Student: A helix in the target carries a methionine that the starting nanobody covers with two hydrophobic side chains. The target is an excisionase-family DNA binding domain from Campylobacter.

Target sequence: MKIIKKLQKDGSFKEQTFYSVDEVAKMHSVTHTTVRLWISKGILKSIKLGKGYYMSKETILDFQKTDGLS

Starting nanobody: QVQLVESGGGLVQAGGSLRLSCAASGSISSTWNMGWYRQAPGKQREVVATSLSSFPDLYADSVKGRFTISRDNDKNTVDLQMNNLKPEDTADYYCRAIKFLPDGSAYSYWGQGTQVTVSS

A model of the two together, with the target as the first chain:
């Protein structure tokens, strides 16, 4: 888990929580290979932070409310 | 087959508390997500809280610090303790059991829902 403070347009900071591929795999009871597949298919949006890929809490909640891609 | 039955909904004053309970029947392992979702009129259904045995519970930002999800695998239940309720929490609340698949789809079962109304 990483927490990043992002500067907003009004000059304030907002904390955003990011989860690693392995953390997202644990959340969904799947392998890290499956999460990487979701990222490559565009099902799960990610950003690169250093050498790793991370998903925001907002991205994960949006993913969890769906029954899958239609 | 899995059946989910919610209970505990009702009318409550703002600032009050309510406890929702979801009883599961059938075969659900600890690898399934269990969680609470809600839908207000005219809005999309949203995740409120999810419980996994192998990862900390996840909460929507709007309820964090006020709501607590708990799971009891022996009783096959998942509960949602809701404190400091606000009118914005008014919605139909649904229990869900879900197993995510490698292709991004899921097997899921929904309860019929329980209505929560928070008056100002």
């Amino acid at each position: 888990m990483k927490i990043i403070k992002k500067l907003q347009k009004d000059g304030s900071f907002k904390e955003q929580t990011f989860y690693s591929v392995d953390e997202v795999a644990k959340m969904h009871s799947v392998t890290h290979t499956t999460v990487r597949l979701w990222i490559s298919k565009g099902i799960l949006k990610s950003i690169k932070l250093g050498k790793g890929y991370y998903m925001s809490k907002e991205t994960i909640l949006d993913f969890q409310k769906t029954d899958g891609l239609s | 087959q899995v059946q989910l039955v919610e209970s505990g909904g009702g009318l409550v004053q703002a600032g009050g508390s309510l406890r929702l309970s979801c009883a599961a029947s059938g075969s659900i392992s600890s690898t399934w997500n269990m969680g609470w979702y809600r839908q207000a009129p005219g809005k999309q259904r949203e995740v409120v809280a999810t419980s996994l045995s192998s990862f900390p519970d996840l909460y929507a930002d709007s309820v964090k610090g006020r709501f607590t999800i708990s799971r009891d695998n022996d009783k096959n239940t998942v509960d949602l303790q809701m404190n400091n309720l606000k009118p914005e929490d008014t919605a139909d609340y649904y229990c869900r059991a879900i197993k995510f698949l490698p292709d991004g789809s899921a097997y899921s079962y929904w309860g019929q829902g329980t209505q929560v109304t928070v008056s100002s």

How should I read the variants?

Tutor: Every structure and outcome here is a model's prediction, plausible but never measured. Numbering is sequential along each chain, with no antibody scheme, and that methionine is target Met27. All edits are in the binder, and each variant is compared with the running best.

Student: What's the verdict on Tyr59His + Arg96Thr?

Tutor: Neutral, as predicted binding goes, so the start remains the running best. CDR2 position 59 hydrogen-bonds to target Lys57 through its backbone, which histidine does too. In CDR3, threonine gives up arginine's salt bridge to target Asp67 and its bond to the Gln64 backbone, suggesting those contacts are dispensable here.

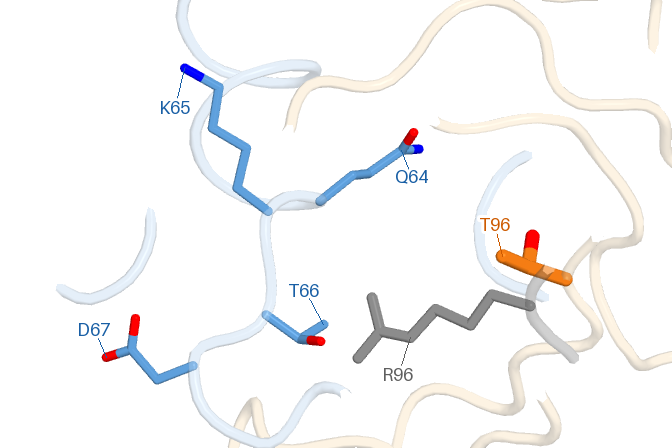
Arg96Thr, with the old side chain gray, the new one orange, and target Gln64, Lys65, Thr66 and Asp67 blue. Here and below, any dashes link polar atoms that lie close in one sampled model; the discussion ignores those that don't recur across predictions.

Student: Is binding stronger or weaker with Asn33Gln + Phe55Asp?

Tutor: Far weaker in the prediction, which cannot place the binder reliably. Asn33 in CDR1 only grazes the target, but Phe55 in CDR2 rests on target Tyr19, Glu23 and Met27. Aspartate would remove that ring and bring negative charge near the glutamate, a plausible cause, though the two edits aren't separated.

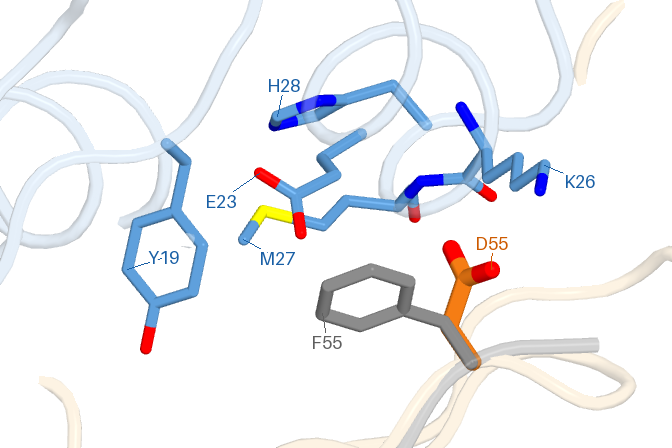
Phe55Asp laid onto the earlier pose, near target Tyr19, Glu23 and Met27.

Student: True or false: Thr31Ser + Leu52Val would cost some binding.

Tutor: False; predicted binding rises greatly, and this becomes the running best. CDR1 position 31 loses its backbone bond to target Ser29, while valine in CDR2 sits against Met27 as leucine does. Binder Ser54 gains a bond to the target's Lys26 backbone and binder Tyr37 reaches target Lys65, but other contacts disappear. These exchanges don't readily explain so large a gain.

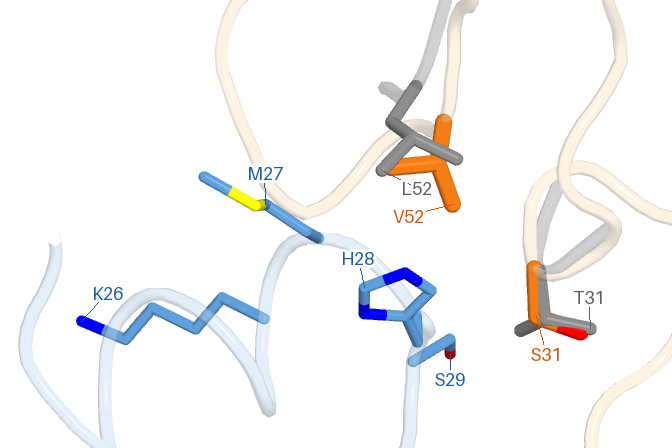
Thr31Ser + Leu52Val beside target Lys26, Met27 and Ser29.

Student: Does Val52Phe + Tyr107Ile improve binding?

Tutor: Yes, the model says so, and both edits carry forward. Phe52 spans target Met27 and Gln64, where valine reaches only the methionine, and neighbouring binder Ser53 gains a hydrogen bond to target Ser29. Neither residue at CDR3 position 107 makes lasting contact. The broad ring may fill the interface better, though isoleucine could contribute indirectly.

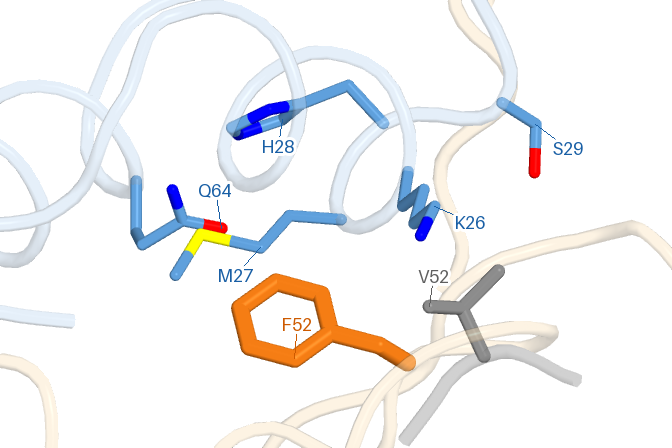
Val52Phe with target Met27, Ser29 and Gln64.

Student: Would Thr50Gln + Ala106Tyr help or hurt the interaction?

Tutor: It is predicted to hurt badly, so neither edit stays. Both original residues merely brush the target. Gln50 in CDR2 now leans on target Gln64, while Tyr106 in CDR3 bonds to the backbone of target Thr66 and Asp67 and touches Leu69. The added contacts don't account for the loss; perhaps the extra bulk is hard to accommodate.

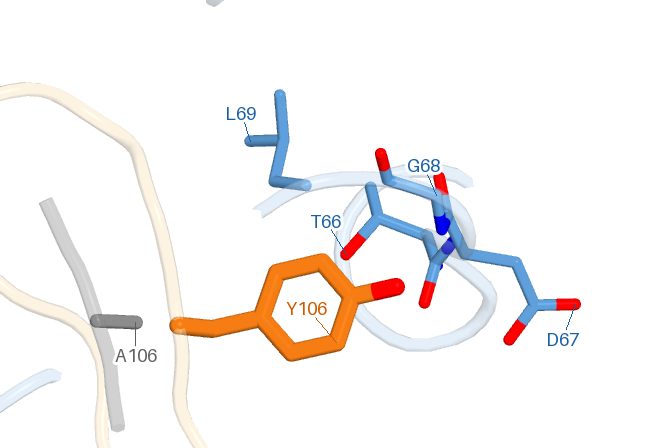
Ala106Tyr beside target Thr66, Asp67 and Leu69.

Student: Is Phe55His + Tyr59Trp something I'd regret ordering?

Tutor: Not really; expected binding is about the same, and the running best stands. Histidine still covers target Tyr19, Glu23 and Met27, though it misses Lys26, so another ring seems acceptable at 55. Trp59 keeps the backbone bond to target Lys57, which needs no particular side chain.

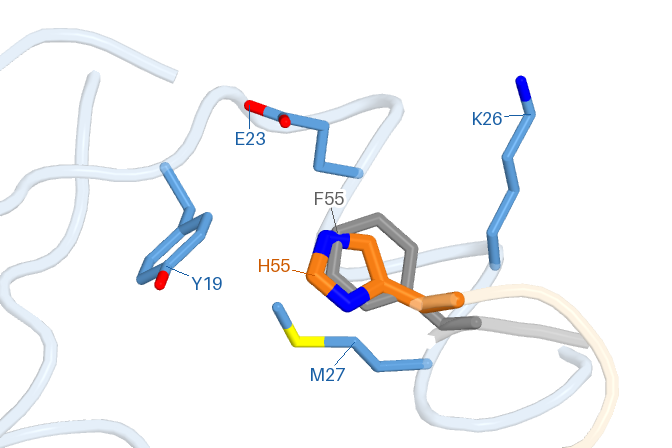
Phe55His against target Tyr19, Glu23, Lys26 and Met27.

Student: Your verdict on Thr50Asn + Leu101Tyr?

Tutor: Strongly detrimental in the model. Asn50 turns a glancing contact with target Gln64 into a hydrogen bond, and Tyr101 in CDR3 skims target Trp38, where leucine has no steady partner. Binder Leu58 loses target Ile60, but the contacts leave the size of the drop unexplained.

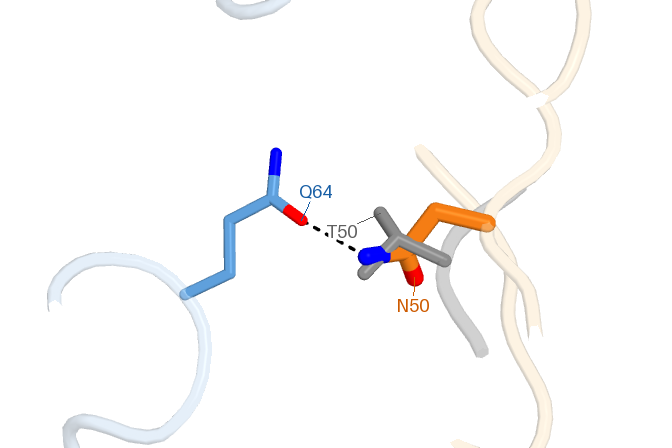
Thr50Asn next to target Gln64.

Student: Pick the word for Phe55Tyr + Leu58Val: stronger or weaker?

Tutor: Stronger, by prediction, making this the running best. Tyrosine keeps a ring on target Tyr19, Glu23 and Met27 and adds a hydrogen bond to Glu23, a natural partner for its hydroxyl. The smaller Val58 in CDR2 retains target Lys57 and Leu61 while releasing Tyr19 and Ile60. Binder Asn33 also gains a bond to target Gln64. Either edit, or both, could be responsible.

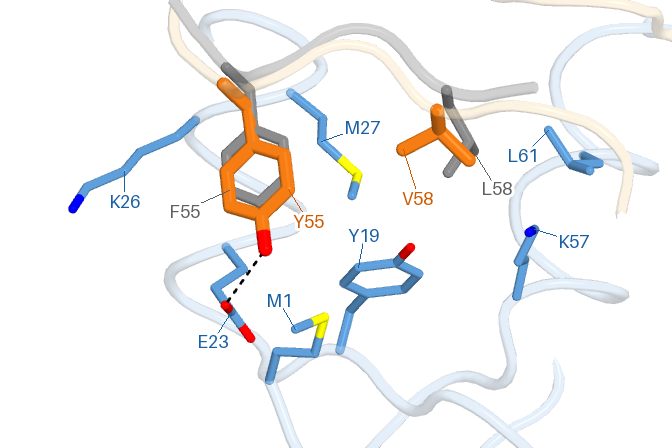
Phe55Tyr + Leu58Val with target Tyr19, Glu23, Met27, Lys57 and Leu61.

Student: True or false: Phe100Tyr + Ile107Pro would weaken binding.

Tutor: True, and the computed loss is large. Phe100 in CDR3 nestles among target His28, Trp38, Phe63, Gln64 and Thr66, whereas tyrosine keeps only His28 and Phe63. Proline loses isoleucine's faint touch on target Leu69. A hydroxyl may suit this largely aromatic pocket poorly, or proline may distort the loop.

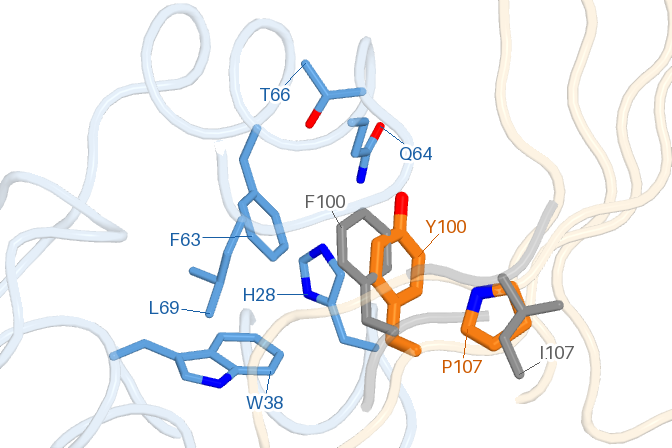
Phe100Tyr + Ile107Pro with target His28, Trp38, Phe63 and Leu69.

Student: Does Ser53Tyr + Ser108Met improve binding?

Tutor: No, it makes predicted binding much worse. Tyr53 forfeits serine's hydrogen bond to target Ser29 and hardly engages anything. In CDR3, Met108 lies against target Thr66 and Asp67, but serine's backbone pairing with Leu69 is gone. Small residues probably allow the close approach these bonds require.

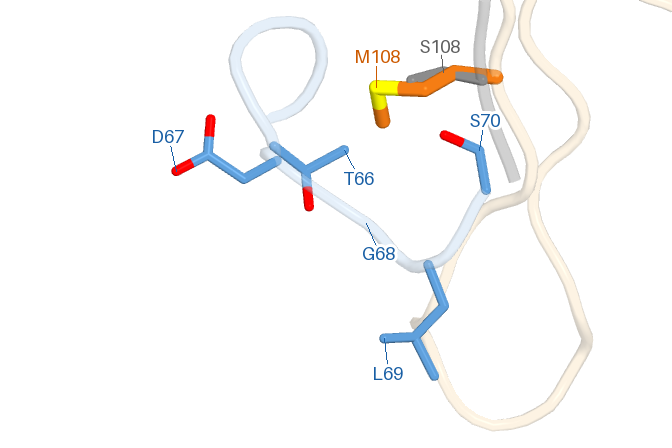
Ser108Met beside target Thr66, Asp67 and Leu69.

Student: Would Ser53Asp + Ala106Pro help or hurt?

Tutor: Hurt, severely, according to the model. Asp53 loses the bond to target Ser29 and finds no replacement. In the running best, Ala106 pairs backbone to backbone with target Leu69, while proline just rests on Asp67. Proline has no amide hydrogen and restricts the backbone, either of which could disrupt that pairing.

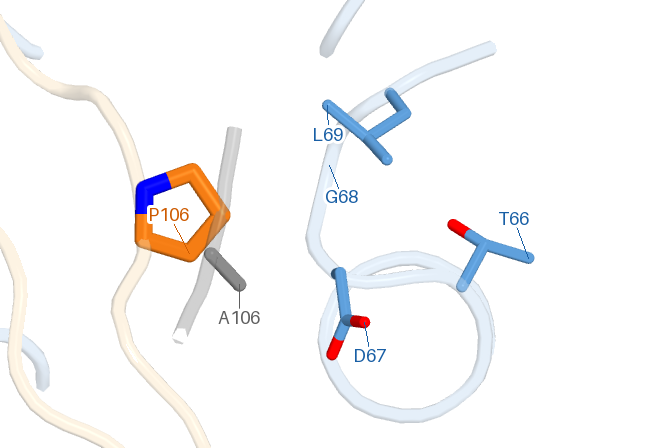
Ala106Pro near target Asp67 and Leu69.

Student: Would I regret ordering Val58Gln + Ala106Tyr?

Tutor: Probably; predicted binding falls sharply, with no dependable pose to inspect. Glutamine puts a polar group where valine meets target Lys57 and Leu61, and tyrosine adds bulk where alanine pairs with Leu69. Both variants containing Tyr106 fare badly, which casts suspicion on it without isolating it.

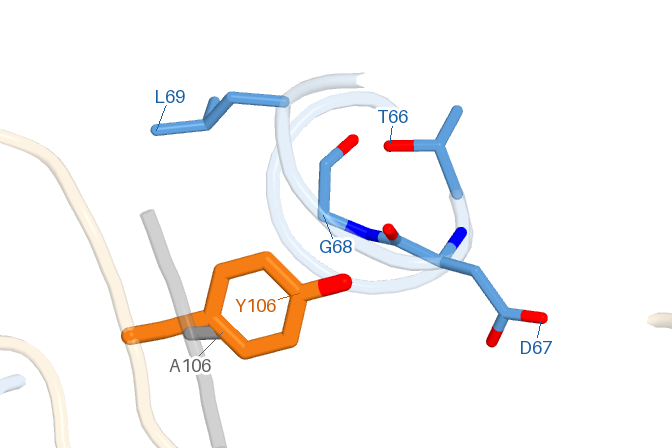
Ala106Tyr with target Thr66, Asp67, Gly68 and Leu69.

Student: What's the verdict on Ser54Asn + Ala106Gly?

Tutor: Detrimental, the prediction says. Asn54 in CDR2 still touches target Lys26, and Gly106 keeps the backbone bond to Leu69. However, binder Phe100 loses target Trp38 and Thr66. Glycine's flexibility might loosen CDR3, although the contacts at the edited positions offer no explanation.

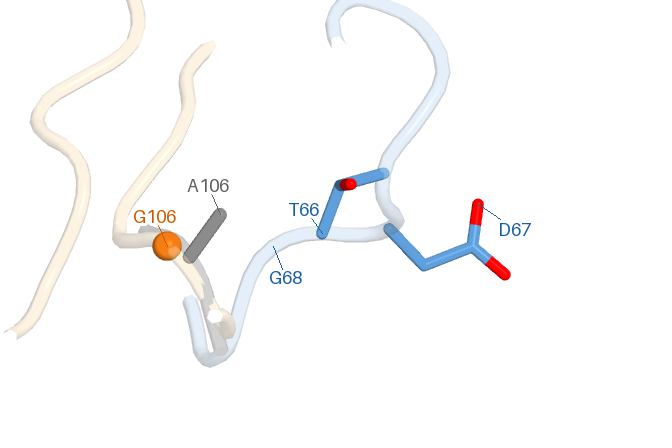
Ala106Gly beside target Thr66, Asp67 and Gly68.

Student: Stronger or weaker with Pro102Asp + Tyr109Thr?

Tutor: Neither; modelled binding is about equal, so these CDR3 edits aren't kept. Asp102 preserves proline's backbone bond to target Trp38 and adds a hydrogen bond to Thr34, while Thr109 drops tyrosine's contact with target Ser70. The changes may cancel, or both may matter little.

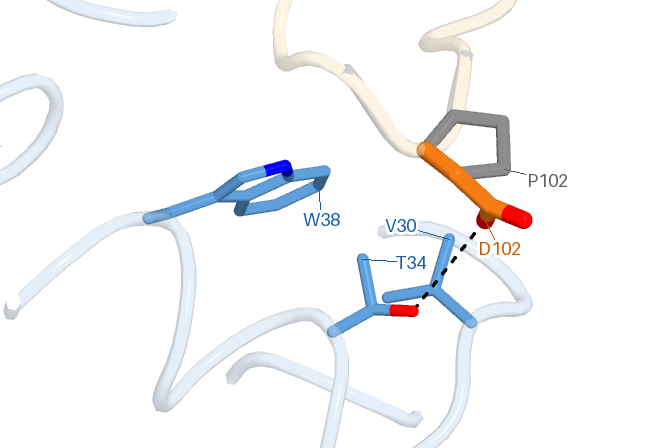
Pro102Asp near target Val30, Thr34 and Trp38.

Student: True or false: Val58Leu + Ala106Pro would cost binding.

Tutor: True, a great deal of predicted binding is lost, and the pose shifts. Leu58 touches target Lys57 and Leu61 just as valine does, whereas Pro106 again trades the Leu69 backbone bond for contact with Asp67. That repetition makes proline the likelier cause, though leucine may share the blame.

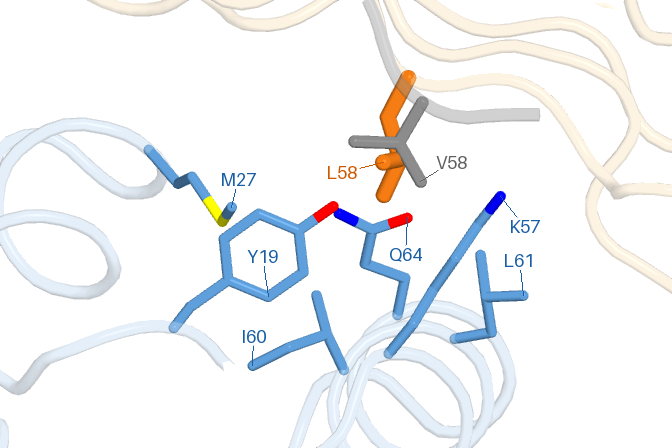
Val58Leu with target Tyr19, Lys57, Ile60 and Leu61.

Student: Does Phe52Leu + Ile107Tyr improve binding?

Tutor: No, computed binding is far worse. Leu52 holds target Met27 but no longer reaches Gln64, and binder Asn33 loses its bond to that glutamine too. Tyr107 makes fuller contact with target Leu69 than isoleucine does, apparently without compensating.

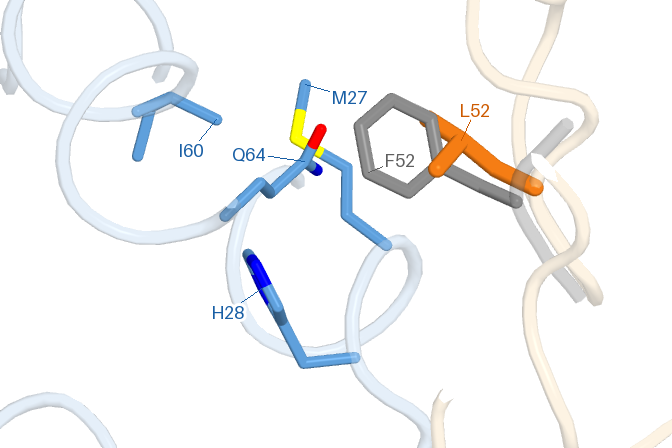
Phe52Leu with target Met27, His28 and Gln64.

Student: Would Phe100Trp + Leu101Phe help or hurt?

Tutor: It is expected to hurt. Trp100 keeps target His28, Phe63 and Gln64 but loses Trp38 and Thr66, while position 101 only grazes Trp38 either way. Together with the tyrosine variant, this suggests a pocket that fits phenylalanine better than larger aromatics, though neither replacement comes alone.

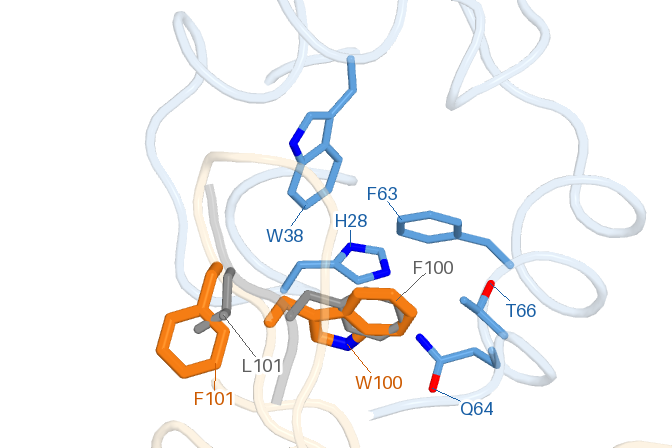
Phe100Trp + Leu101Phe among target His28, Trp38, Phe63, Gln64 and Thr66.

Student: Is Phe52Leu + Tyr55Phe an order I'd regret?

Tutor: Probably; predicted binding drops steeply. Leu52 again loses target Gln64, and Phe55 keeps its ring contacts, adding Lys26, but cannot hydrogen-bond to Glu23. Both variants returning to Leu52 do far worse, consistent with leucine fitting poorly there. Size alone wouldn't explain it, since the variant with the smaller valine also outranks its leucine parent.

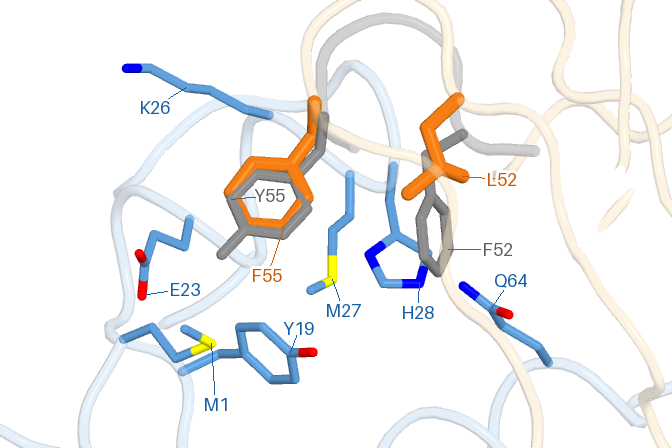
Phe52Leu + Tyr55Phe with target Tyr19, Glu23, Met27 and Gln64.

Student: And the verdict on Gly104Arg + Tyr109Gln?

Tutor: Highly detrimental in the prediction. Gly104 in CDR3 only skims the surface, but arginine presses against target Trp38, Lys41 and Ile43, placing its positive charge near the lysine's. Binder Pro102 loses its bond to Trp38, and position 109 loses target Ser70. That same Ser70 loss is tolerated in the Tyr109Thr variant, so crowding and repulsion from arginine seem the likelier cause.

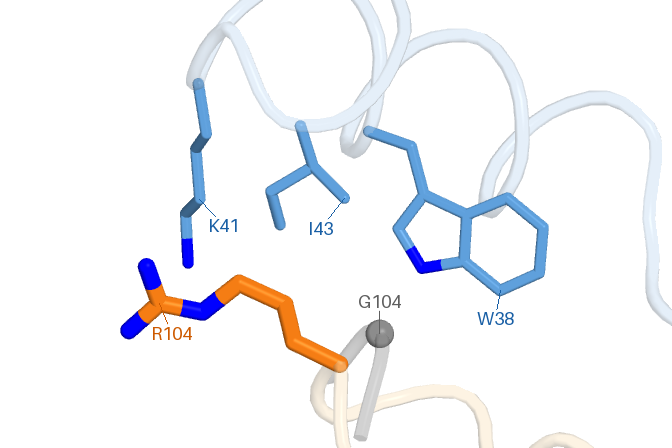
Gly104Arg beside target Trp38, Lys41 and Ile43.

Student: Which design comes out best overall?

Tutor: The one reached with Phe55Tyr + Leu58Val. Relative to the start it carries Thr31Ser + Leu52Phe + Phe55Tyr + Leu58Val + Tyr107Ile, with far better predicted binding and a confidently modelled interface.

Final sequence: QVQLVESGGGLVQAGGSLRLSCAASGSISSSWNMGWYRQAPGKQREVVATSFSSYPDVYADSVKGRFTISRDNDKNTVDLQMNNLKPEDTADYYCRAIKFLPDGSAISYWGQGTQVTVSS

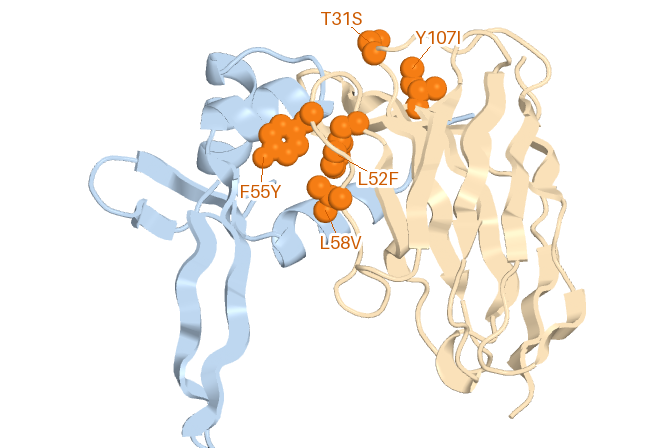
The whole final complex, with the target pale blue, the binder pale orange and side chains that differ from the start as orange spheres.

Student: So what does this target want from a binder?

Tutor: The predictions favor three well-fitted rings on the binder: Phe52 across target Met27 and Gln64, Tyr55 on target Tyr19 and Met27 with a hydrogen bond to Glu23, and Phe100 among target His28, Trp38 and Phe63. They also favor a compact hydrophobic residue at 58, facing target Lys57 and Leu61. Framework Tyr37, Val47 and Asp61 support the interface, though no variant tests them.

Around those anchors, small binder residues are favored: Ser53 bonding to target Ser29, and Ala106 and Ser108 pairing with the target's Leu69 backbone. Binder positions 59, 96, 102 and 109 appear more forgiving.

Because the edits come in pairs, individual preferences remain inferences. With that caution, the predictions argue against leucine at 52, aspartate at 55, larger rings at 100, arginine at 104, amide side chains at 50, proline at 106 or 107, and extra bulk at 53, 106 or 108, even when it adds contacts.